The target was a bacterial Pleckstrin homology domain-containing protein.

Target sequence: MATARQRFPMRLERCALPFLAICGGLPRWSYVEVGPQDLLLRFGWAFAATIPRDEIEFVRPARWSPLVGLGWRVTLNGSIGLIGSLAGVVEIGLRRRRLFRLAVLPWPTRRLFVSLQDPEAFLHALTSLPSPS

Starting antibody Fv, with heavy (H:) and light (L:) chains each numbered sequentially: VH: EVQLQESGPSLVKPSQTLSLTCSVTGDSVTNYYWSWIRKFPGNKLEYMGYIESDGSTDYHPSLKSRISITRDTSKNQHYLQLSSVTTEDTATYYCANHFYSYWGEGTLVTVSA VL: DIVLTQSPATLSVTPGDSVSLSCRASQSVLALLHWYQQKSHESPRLLIKYAKMLQSGIPSRFSGSGSGTDFTLSINSVETEDFGMYFCQQSYKDPETFGGGTKLEIK

Predicted structure:
């Protein structure tokens, strides 16, 4: 299984699905996919990026403020959130700022937050892979 | 390459405030989370707290009433203040980035009357 | 707080021996467990992230294993430069905590 890609669906609150769909958060198209050399993040039509695993500095469980809210978000400290629920949030920290396209806007960041249906399985899968070459 | 250097007094009297400076070279102080860790006699390490890129802080609950971590972006430094020290605060103090891939050299602070 | 218990407290070996150092967590930390080496009069050095990920510049004789609550740092054929303190640290739950350390010393 070391070379298999594994997909981890994002957690989207059912009561917020119409709002999230307008913001780009579509359940079938919102996920994080772990590959042997990279990480693919997708939040519907609003966000898609491939991140080399050697650019990931850390991953950890995290919290997301209800005051920032659900959807694709940016924070004052420059983080990007792809958040469909306040539960299951994971932080992905990058070694360097990378430019991402968030909807139609370029946004550089080192910190990405995603809400996942099974954050523990994601963390286990990502941290169990051998170091990327 | 990021380099860290602690500085400050090596001797502090009980009830005074311990103040240390961490000087950062090789990158901006605003680009990382910065932590303070101390090592007690007997080789016990204790996380003390950190400062985030936006200036927000998080402190170990046992120190929350006495600790302050701050930064000065113009000097590329961050600072530790620990008030009301006792002899139990005698330790080697390290600054490090959060996730601990860069460490300063450490500075021994002795609290004694 | 998550308590990390390292054993043994002291391990006396001859250069060339292979050793294993244990770290046990009071609750699951998944794989968010990291290993550090600290030699006398030096700063700690990160050896392994996420239980198994050997850091750049660290000799391949070091390896890590485990997940959940039980973790092991292994040193294959200890060299004279390896003597010192070894610490585990968890980043799963705040506050981050360190283990009490294992001293690796010459027999």
């Amino acid at each position: 299984m070391a070379t298999a890609r594994q997909r981890f669906p994002m957690r989207l609150e059912r009561c917020a699905l119409p709002f999230l769909a307008i913001c780009g958060g579509l359940p079938r198209w919102s996920y994080v996919e772990v590959g042997p050399q990279d990480l693919l993040l997708r939040f519907g039509w609003a966000f898609a990026a491939t991140i080399p695993r050697d650019e990931i500095e850390f991953v950890r469980p995290a919290r997301w403020s209800p005051l920032v809210g659900l959807g694709w978000r940016v924070t004052l400290n420059g983080s990007i959130g792809l958040i469909g629920s306040l539960a299951g949030v994971v932080e992905i920290g990058l070694r360097r700022r990378r430019l991402f396209r968030l909807a139609v806007l370029p946004w550089p960041t080192r910190r990405l937050f995603v809400s996942l249906q099974d954050p523990e399985a994601f963390l286990h899968a990502l941290t169990s892979l051998p170091s990327p070459s | 390459e990021v380099q860290l250097q602690e500085s400050g007094p090596s001797l502090v009297k009980p009830s005074q405030t311990l103040s240390l400076t961490c000087s950062v070279t090789g990158d901006s102080v605003t680009n990382y989370y910065w932590s303070w860790i101390r090592k007690f006699p007997g080789n016990k390490l204790e996380y003390m707290g950190y400062i985030e890129s936006d200036g927000s802080t998080d402190y170990h609950p046992s120190l929350k009433s006495r600790i302050s971590i701050t930064r000065d972006t113009s000097k590329n430094q961050h600072y530790l203040q620990l008030s009301s020290v006792t002899t139990e605060d005698t330790a080697t103090y390290y600054c490090a980035n959060h996730f601990y891939s860069y460490w300063g050299e450490g500075t021994l602070v002795t609290v004694s009357a | 707080d998550i308590v990390l218990t390292q054993s043994p407290a002291t391990l006396s070996v001859t250069p060339g021996d292979s050793v294993s150092l244990s770290c046990r967590a009071s609750q699951s930390v998944l794989a968010l467990l990291h290993w550090y080496q600290q030699k006398s009069h030096e700063s700690p050095r990160l050896l392994i992230k996420y239980a198994k990920m050997l850091q750049s510049g660290i000799p391949s004789r070091f390896s890590g294993s485990g997940s959940g609550t039980d973790f092991t740092l292994s040193i294959n054929s200890v060299e004279t430069e390896d003597f010192g303190m070894y610490f585990c640290q968890q980043s799963y739950k705040d506050p981050e905590t360190f283990g009490g350390g294992t001293k690796l010393e010459i027999k």

All structures and outcomes here come from computed predictions of the interface, and no affinity was measured.

## Design 1: light position 94

Scoring L:D94P suggested poorer binding to the target. L:Asp94, in CDR-L3, had formed a salt bridge with target Arg60, and with proline there the complex could not be modelled with confidence. Proline both removes the charge and restricts the backbone, so either could have been responsible. The starting Fv remained the reference, the best design so far.

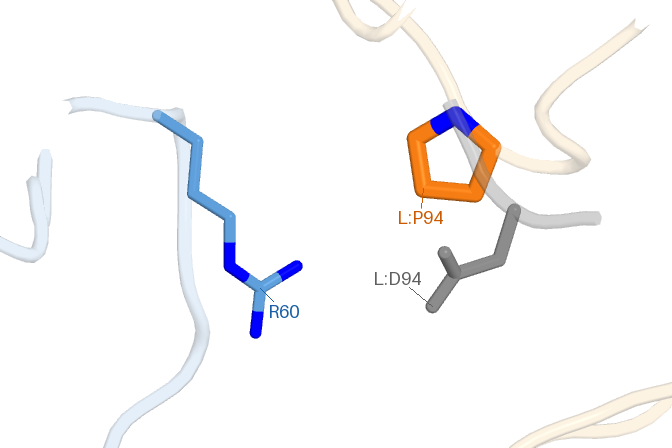
L:D94P beside target Arg60, with the old side chain in gray, the new one in orange and the target in blue. The close-ups each come from a single predicted structure, whose polar contacts are dashed; some don't hold up in repeat predictions, and the text doesn't count them.

## Design 2: heavy positions 31 and 32

H:N31D/H:Y32N yielded a binder predicted to be tighter. Little changed locally in CDR-H1: H:Asp31 kept the backbone hydrogen bond to target Arg110, and H:Asn32 only grazed that arginine, as the tyrosine had. Farther away, H:Glu52 gained a hydrogen bond to target Asn77, and L:Glu96 a salt bridge to target Arg60. An acid near Arg110 may have helped electrostatically, but neither mutation was tested alone. This became the reference.

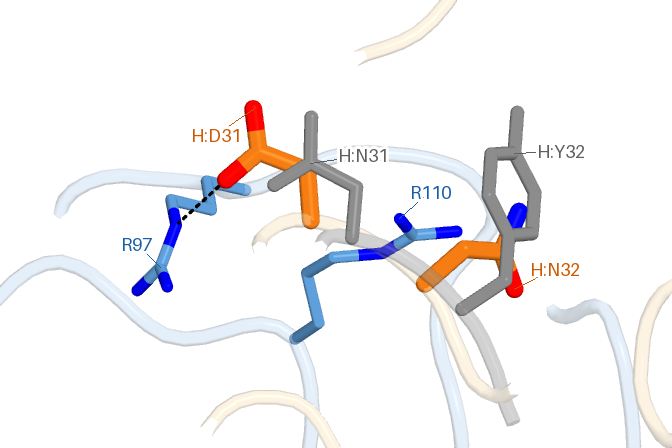
H:N31D/H:Y32N with target Arg97 and Arg110.

## Design 3: light positions 31 and 53

With L:A31R/L:M53Q, the target was expected to be bound better than by the reference. In CDR-L1, L:Ala31 had scarcely reached target Thr127, whereas the long arginine lay against His124, Thr127 and Ser128 of the target's C-terminal helix. In CDR-L2, L:Gln53 retained methionine's contact with target Ser131 and added a hydrogen bond to the backbone of Leu129, which an amide can offer and methionine cannot. Either could have contributed, and both were carried forward.

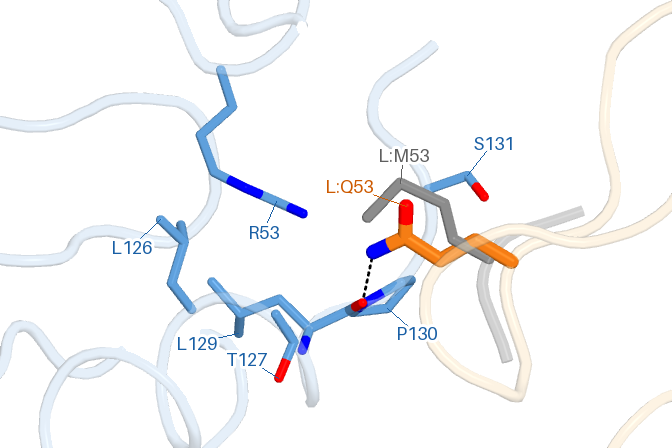
L:M53Q with target Arg53, Leu126, Thr127, Leu129, Pro130 and Ser131.

## Design 4: heavy 32 and light 53

H:N32S/L:Q53E was, by prediction, probably a neutral change. H:Ser32 stayed at the fringe of target Arg110. L:Glu53, lacking glutamine's donor group, lost the hydrogen bond to target Leu129 and only brushed Ser131. Meanwhile L:Tyr50 picked up target Phe58, and L:Lys52 rested on target Ser128 and bonded to its backbone. These contacts may have compensated, or the glutamine's bond may have been worth little. The reference stayed the same.

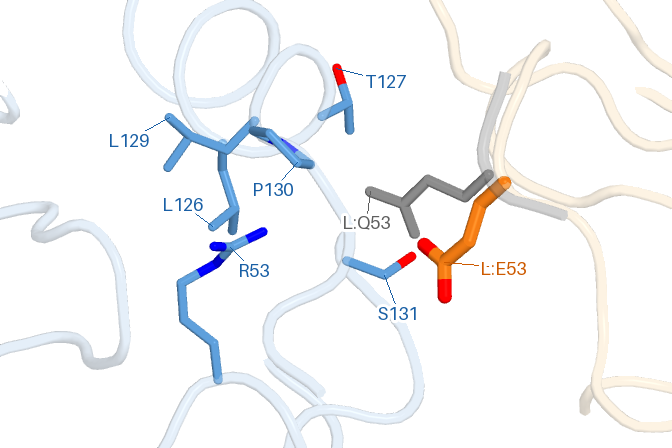
L:Q53E with target Arg53, Leu126, Thr127, Leu129, Pro130 and Ser131.

## Design 5: light positions 50 and 92

Following L:Y50G/L:Y92I, predicted binding was greatly reduced. L:Tyr50, in CDR-L2, had linked two parts of the target, hydrogen bonding to the strand backbone at Val59 and leaning on helical Thr127. L:Tyr92, in CDR-L3, had done something similar, covering target Pro61 and bonding to Glu120. Neither replacement offered a ring or a hydroxyl, and no reliable binding mode emerged. The damage could not be divided between them, and the pair was dropped.

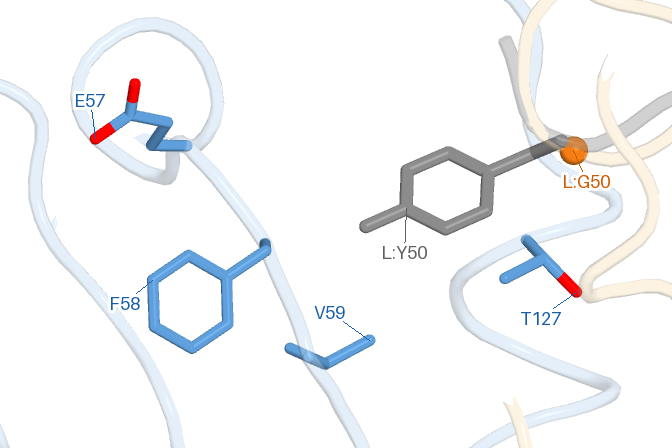
L:Y50G with target Glu57, Phe58, Val59 and Thr127.

## Design 6: light positions 31 and 92

The modelled complex with L:R31I/L:Y92W showed severely impaired binding. L:Arg31 had spanned target His124, Thr127 and Ser128, while L:Tyr92 had engaged target Pro61 and Glu120. The variant could not be placed confidently on the target. Isoleucine is short and nonpolar for that polar helix face, and tryptophan is bulkier than tyrosine and lacks its hydroxyl, so both were plausible culprits. Neither was kept.

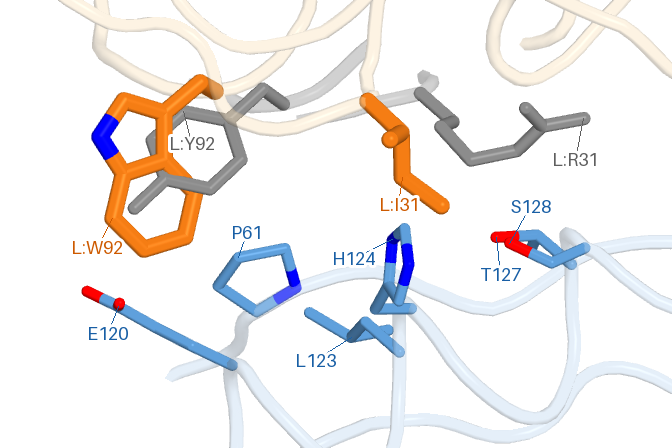
L:R31I/L:Y92W with target Pro61, Glu120, Leu123, His124, Thr127 and Ser128.

## Design 7: heavy position 99

Scoring H:F99G suggested essentially unchanged binding. The CDR-H3 phenylalanine had sat against target Glu57 and Phe58, and glycine retained only a glancing contact with Glu57. However, neighboring H:His98 now packed against Phe58, and L:Lys52 against target Ser128. The histidine may have stood in for the missing ring, which would explain why a large side chain was dispensable. The reference kept H:Phe99.

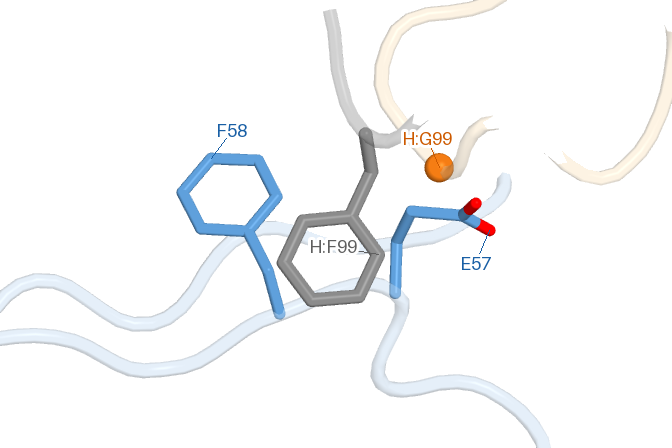
H:F99G with target Glu57 and Phe58.

## Design 8: light position 30

L:L30V, applied to the reference, gave tighter predicted binding. L:Leu30 in CDR-L1 had contacted Glu120 and Leu123 on the target helix, and valine kept both while adding His124. L:Lys52 also settled against target Ser128, with a hydrogen bond to its backbone. Since the smaller residue touched more of the helix, I would infer that it let the loop seat more snugly. This design became the reference.

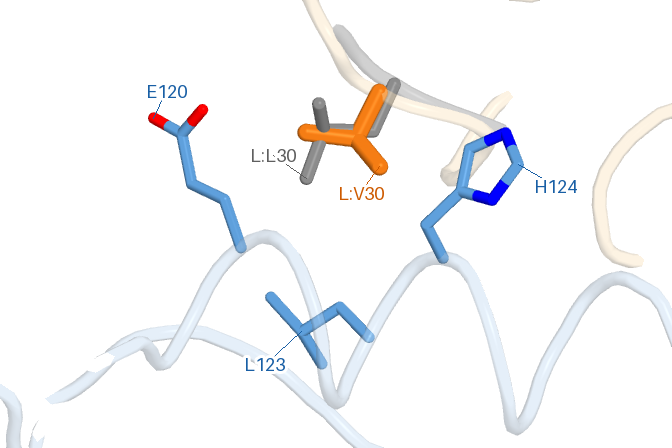
L:L30V with target Glu120, Leu123 and His124.

## Design 9: light position 52

After L:K52S, the target was again expected to be bound better than by the reference. The CDR-L2 serine gave up lysine's packing and hydrogen bond at target Ser128 and only skimmed Thr127. L:Arg31, though, traded its hydrogen bond to target His124 for bonds to both the backbone and side chain of Thr127, while H:Tyr33 lost contact with target Phe58. Removing a long, positive neighbor may have freed the arginine to fit the end of the helix. The serine was carried forward.

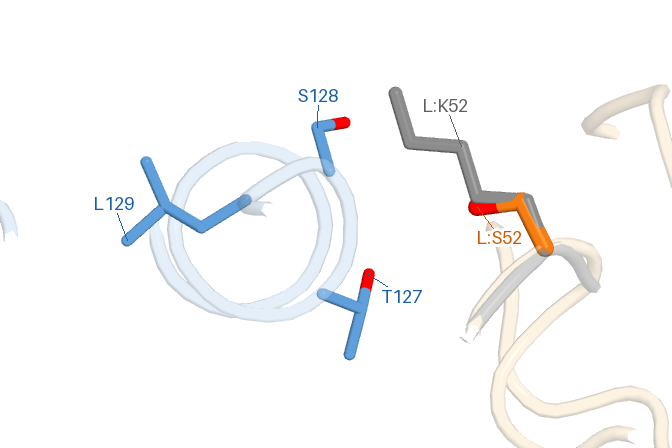
L:K52S with target Thr127, Ser128 and Leu129.

## Design 10: light position 91

L:S91P was predicted to be about neutral. L:Ser91, in CDR-L3, had hardly contacted target Arg60, and the proline variant made a hydrogen bond to it through the binder's backbone. The loop apparently tolerated proline here, but the extra bond brought no evident gain, perhaps because L:Asp94 and L:Glu96 already engaged that arginine. The mutation was not retained.

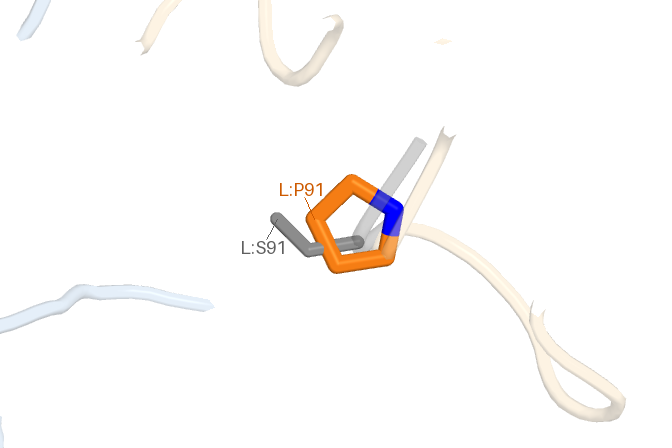
L:S91P, with no target residue near enough to be drawn.

## Design 11: heavy 52 and light 92

Following H:E52D/L:Y92L, computed binding was much the same. The shorter acid in CDR-H2 preserved the salt bridge to target Arg111. L:Leu92 still covered target Pro61 but lost tyrosine's hydrogen bond to Glu120. Elsewhere, H:Asp27 gained a salt bridge to target Arg110, and H:Tyr33 gained packing and a hydrogen bond with target Glu91.

The reference did not change, but L:Tyr92 was evidently replaceable in this setting. That shifted suspicion toward L:Y50G and L:R31I in designs 5 and 6, without clearing isoleucine or tryptophan at L:92.

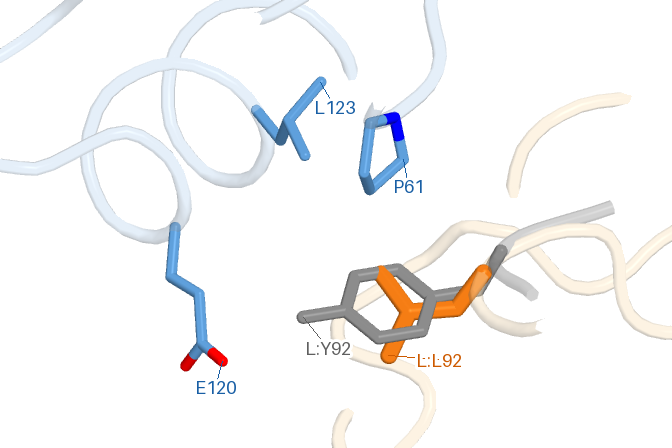
L:Y92L with target Pro61, Glu120 and Leu123.

## Design 12: light positions 52 and 94

L:S52Y/L:D94W left the modelled complex with impaired binding. Where serine had made little contact, L:Tyr52 lay against target Ser128 and Leu129 and bonded to both backbones, and H:Tyr33 gained a bond to target Glu91. But L:Arg31 lost both hydrogen bonds to target Thr127, and L:Trp94 gave up the Arg60 salt bridge without finding a stable partner. As with lysine, a large residue at L:52 may have hindered the arginine, although the tryptophan could also have been at fault. Both were discarded.

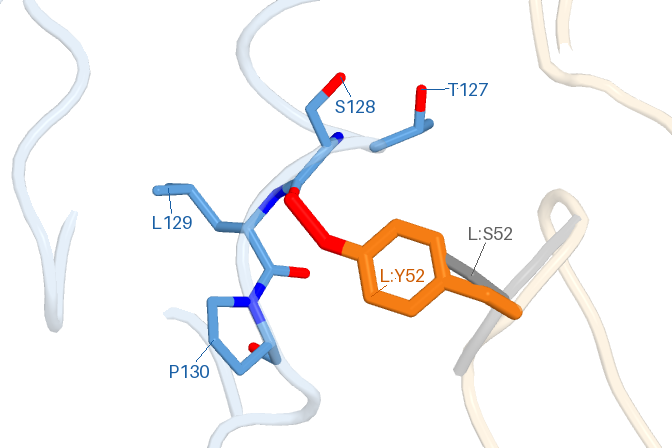
L:S52Y with target Thr127, Ser128, Leu129 and Pro130.

## Design 13: heavy 52 and light 94

Scoring H:E52L/L:D94H suggested binding comparable to the reference. Two salt bridges disappeared: H:Leu52 only grazed target Arg111, and L:His94 left target Arg60 and made no lasting contact. H:His98 gained a hydrogen bond to Arg60, which does not fully explain the tolerance. Neither bridge seemed essential here, so the costs in designs 1 and 12 may have involved more than lost charge. The reference was unchanged.

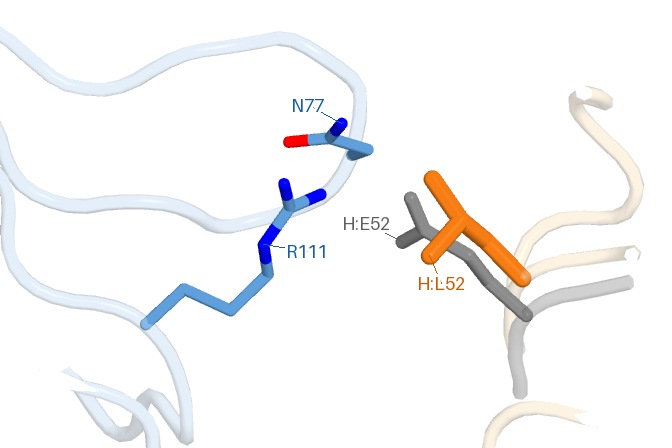
H:E52L with target Asn77 and Arg111.

## Design 14: light positions 50 and 92

L:Y50D/L:Y92D yielded a far looser binder by prediction, and no trustworthy model of the complex. L:Tyr50 had bonded to the backbone of target Val59 and packed against Val59 and Thr127, while L:Tyr92 had contacted target Pro61 and Glu120. Aspartate is too short to reproduce that packing, and the new charges would have been near target Glu57 and Glu120, where repulsion was plausible. Both tyrosines stayed.

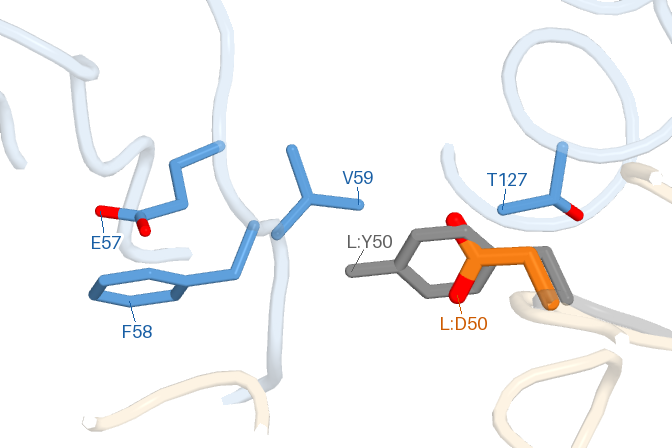
L:Y50D, laid onto the reference's pose, with target Glu57, Phe58, Val59 and Thr127.

## Design 15: light positions 31 and 32

With L:R31S/L:L32V, the target was expected to be bound far worse than by the reference. L:Arg31 had packed along the target helix and bonded to Thr127 and Ser128, whereas serine only brushed His124 and Thr127. L:Leu32 had rested on target Arg60, but valine merely grazed Leu123. L:Val30 also lost target Leu123, and L:Gln53 lost target Leu129 and Ser131.

New heavy-chain contacts with target Arg110, Glu91 and Asn77 did not make up the difference. Shortening both CDR-L1 residues seemed to loosen the light chain's hold, and the pair was rejected.

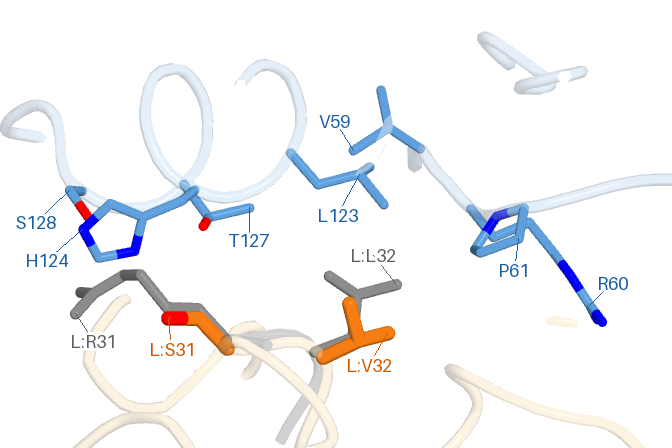
L:R31S/L:L32V with target Val59, Arg60, Pro61, Leu123, His124, Thr127 and Ser128.

## What the predictions favor

Design 9 was the best overall, carrying H:N31D/H:Y32N and L:L30V/L:A31R/L:K52S/L:M53Q. Its interface was modelled confidently, and its predicted binding was far better than that of the starting Fv.

Final sequence: VH: EVQLQESGPSLVKPSQTLSLTCSVTGDSVTDNYWSWIRKFPGNKLEYMGYIESDGSTDYHPSLKSRISITRDTSKNQHYLQLSSVTTEDTATYYCANHFYSYWGEGTLVTVSA VL: DIVLTQSPATLSVTPGDSVSLSCRASQSVVRLLHWYQQKSHESPRLLIKYASQLQSGIPSRFSGSGSGTDFTLSINSVETEDFGMYFCQQSYKDPETFGGGTKLEIK

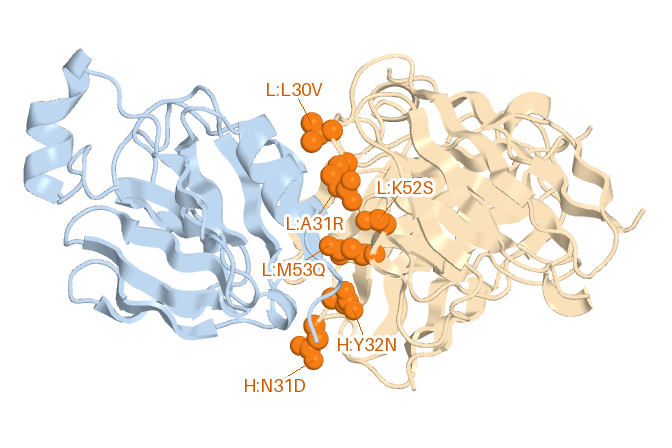
The final complex, with the target in pale blue, the binder in pale orange and side chains that differ from the start as orange spheres.

The predictions favored a light chain that held both the target's Glu57–Pro61 strand and its Glu120–Ser128 helix. On the helix, that meant a compact hydrophobic valine at L:30, a long hydrogen-bonding arginine at L:31, and a small serine at L:52 that appeared to leave the arginine room. On the strand, it meant tyrosine at L:50 against Val59, leucine at L:32 against Arg60, and tyrosine or leucine at L:92 over Pro61.

Acids at H:31, H:52, L:94 and L:96 suited the target's Arg110, Arg111 and Arg60, though the salt bridges from H:52 and L:94 could be given up. H:Phe99 and the hydrogen bond from L:Gln53 also looked dispensable.

The predictions argued most strongly against replacing L:Arg31 or L:Tyr50. Every such design fared far worse, although each also carried a second mutation. They also disfavored proline at L:94 and, less certainly, large side chains at L:52.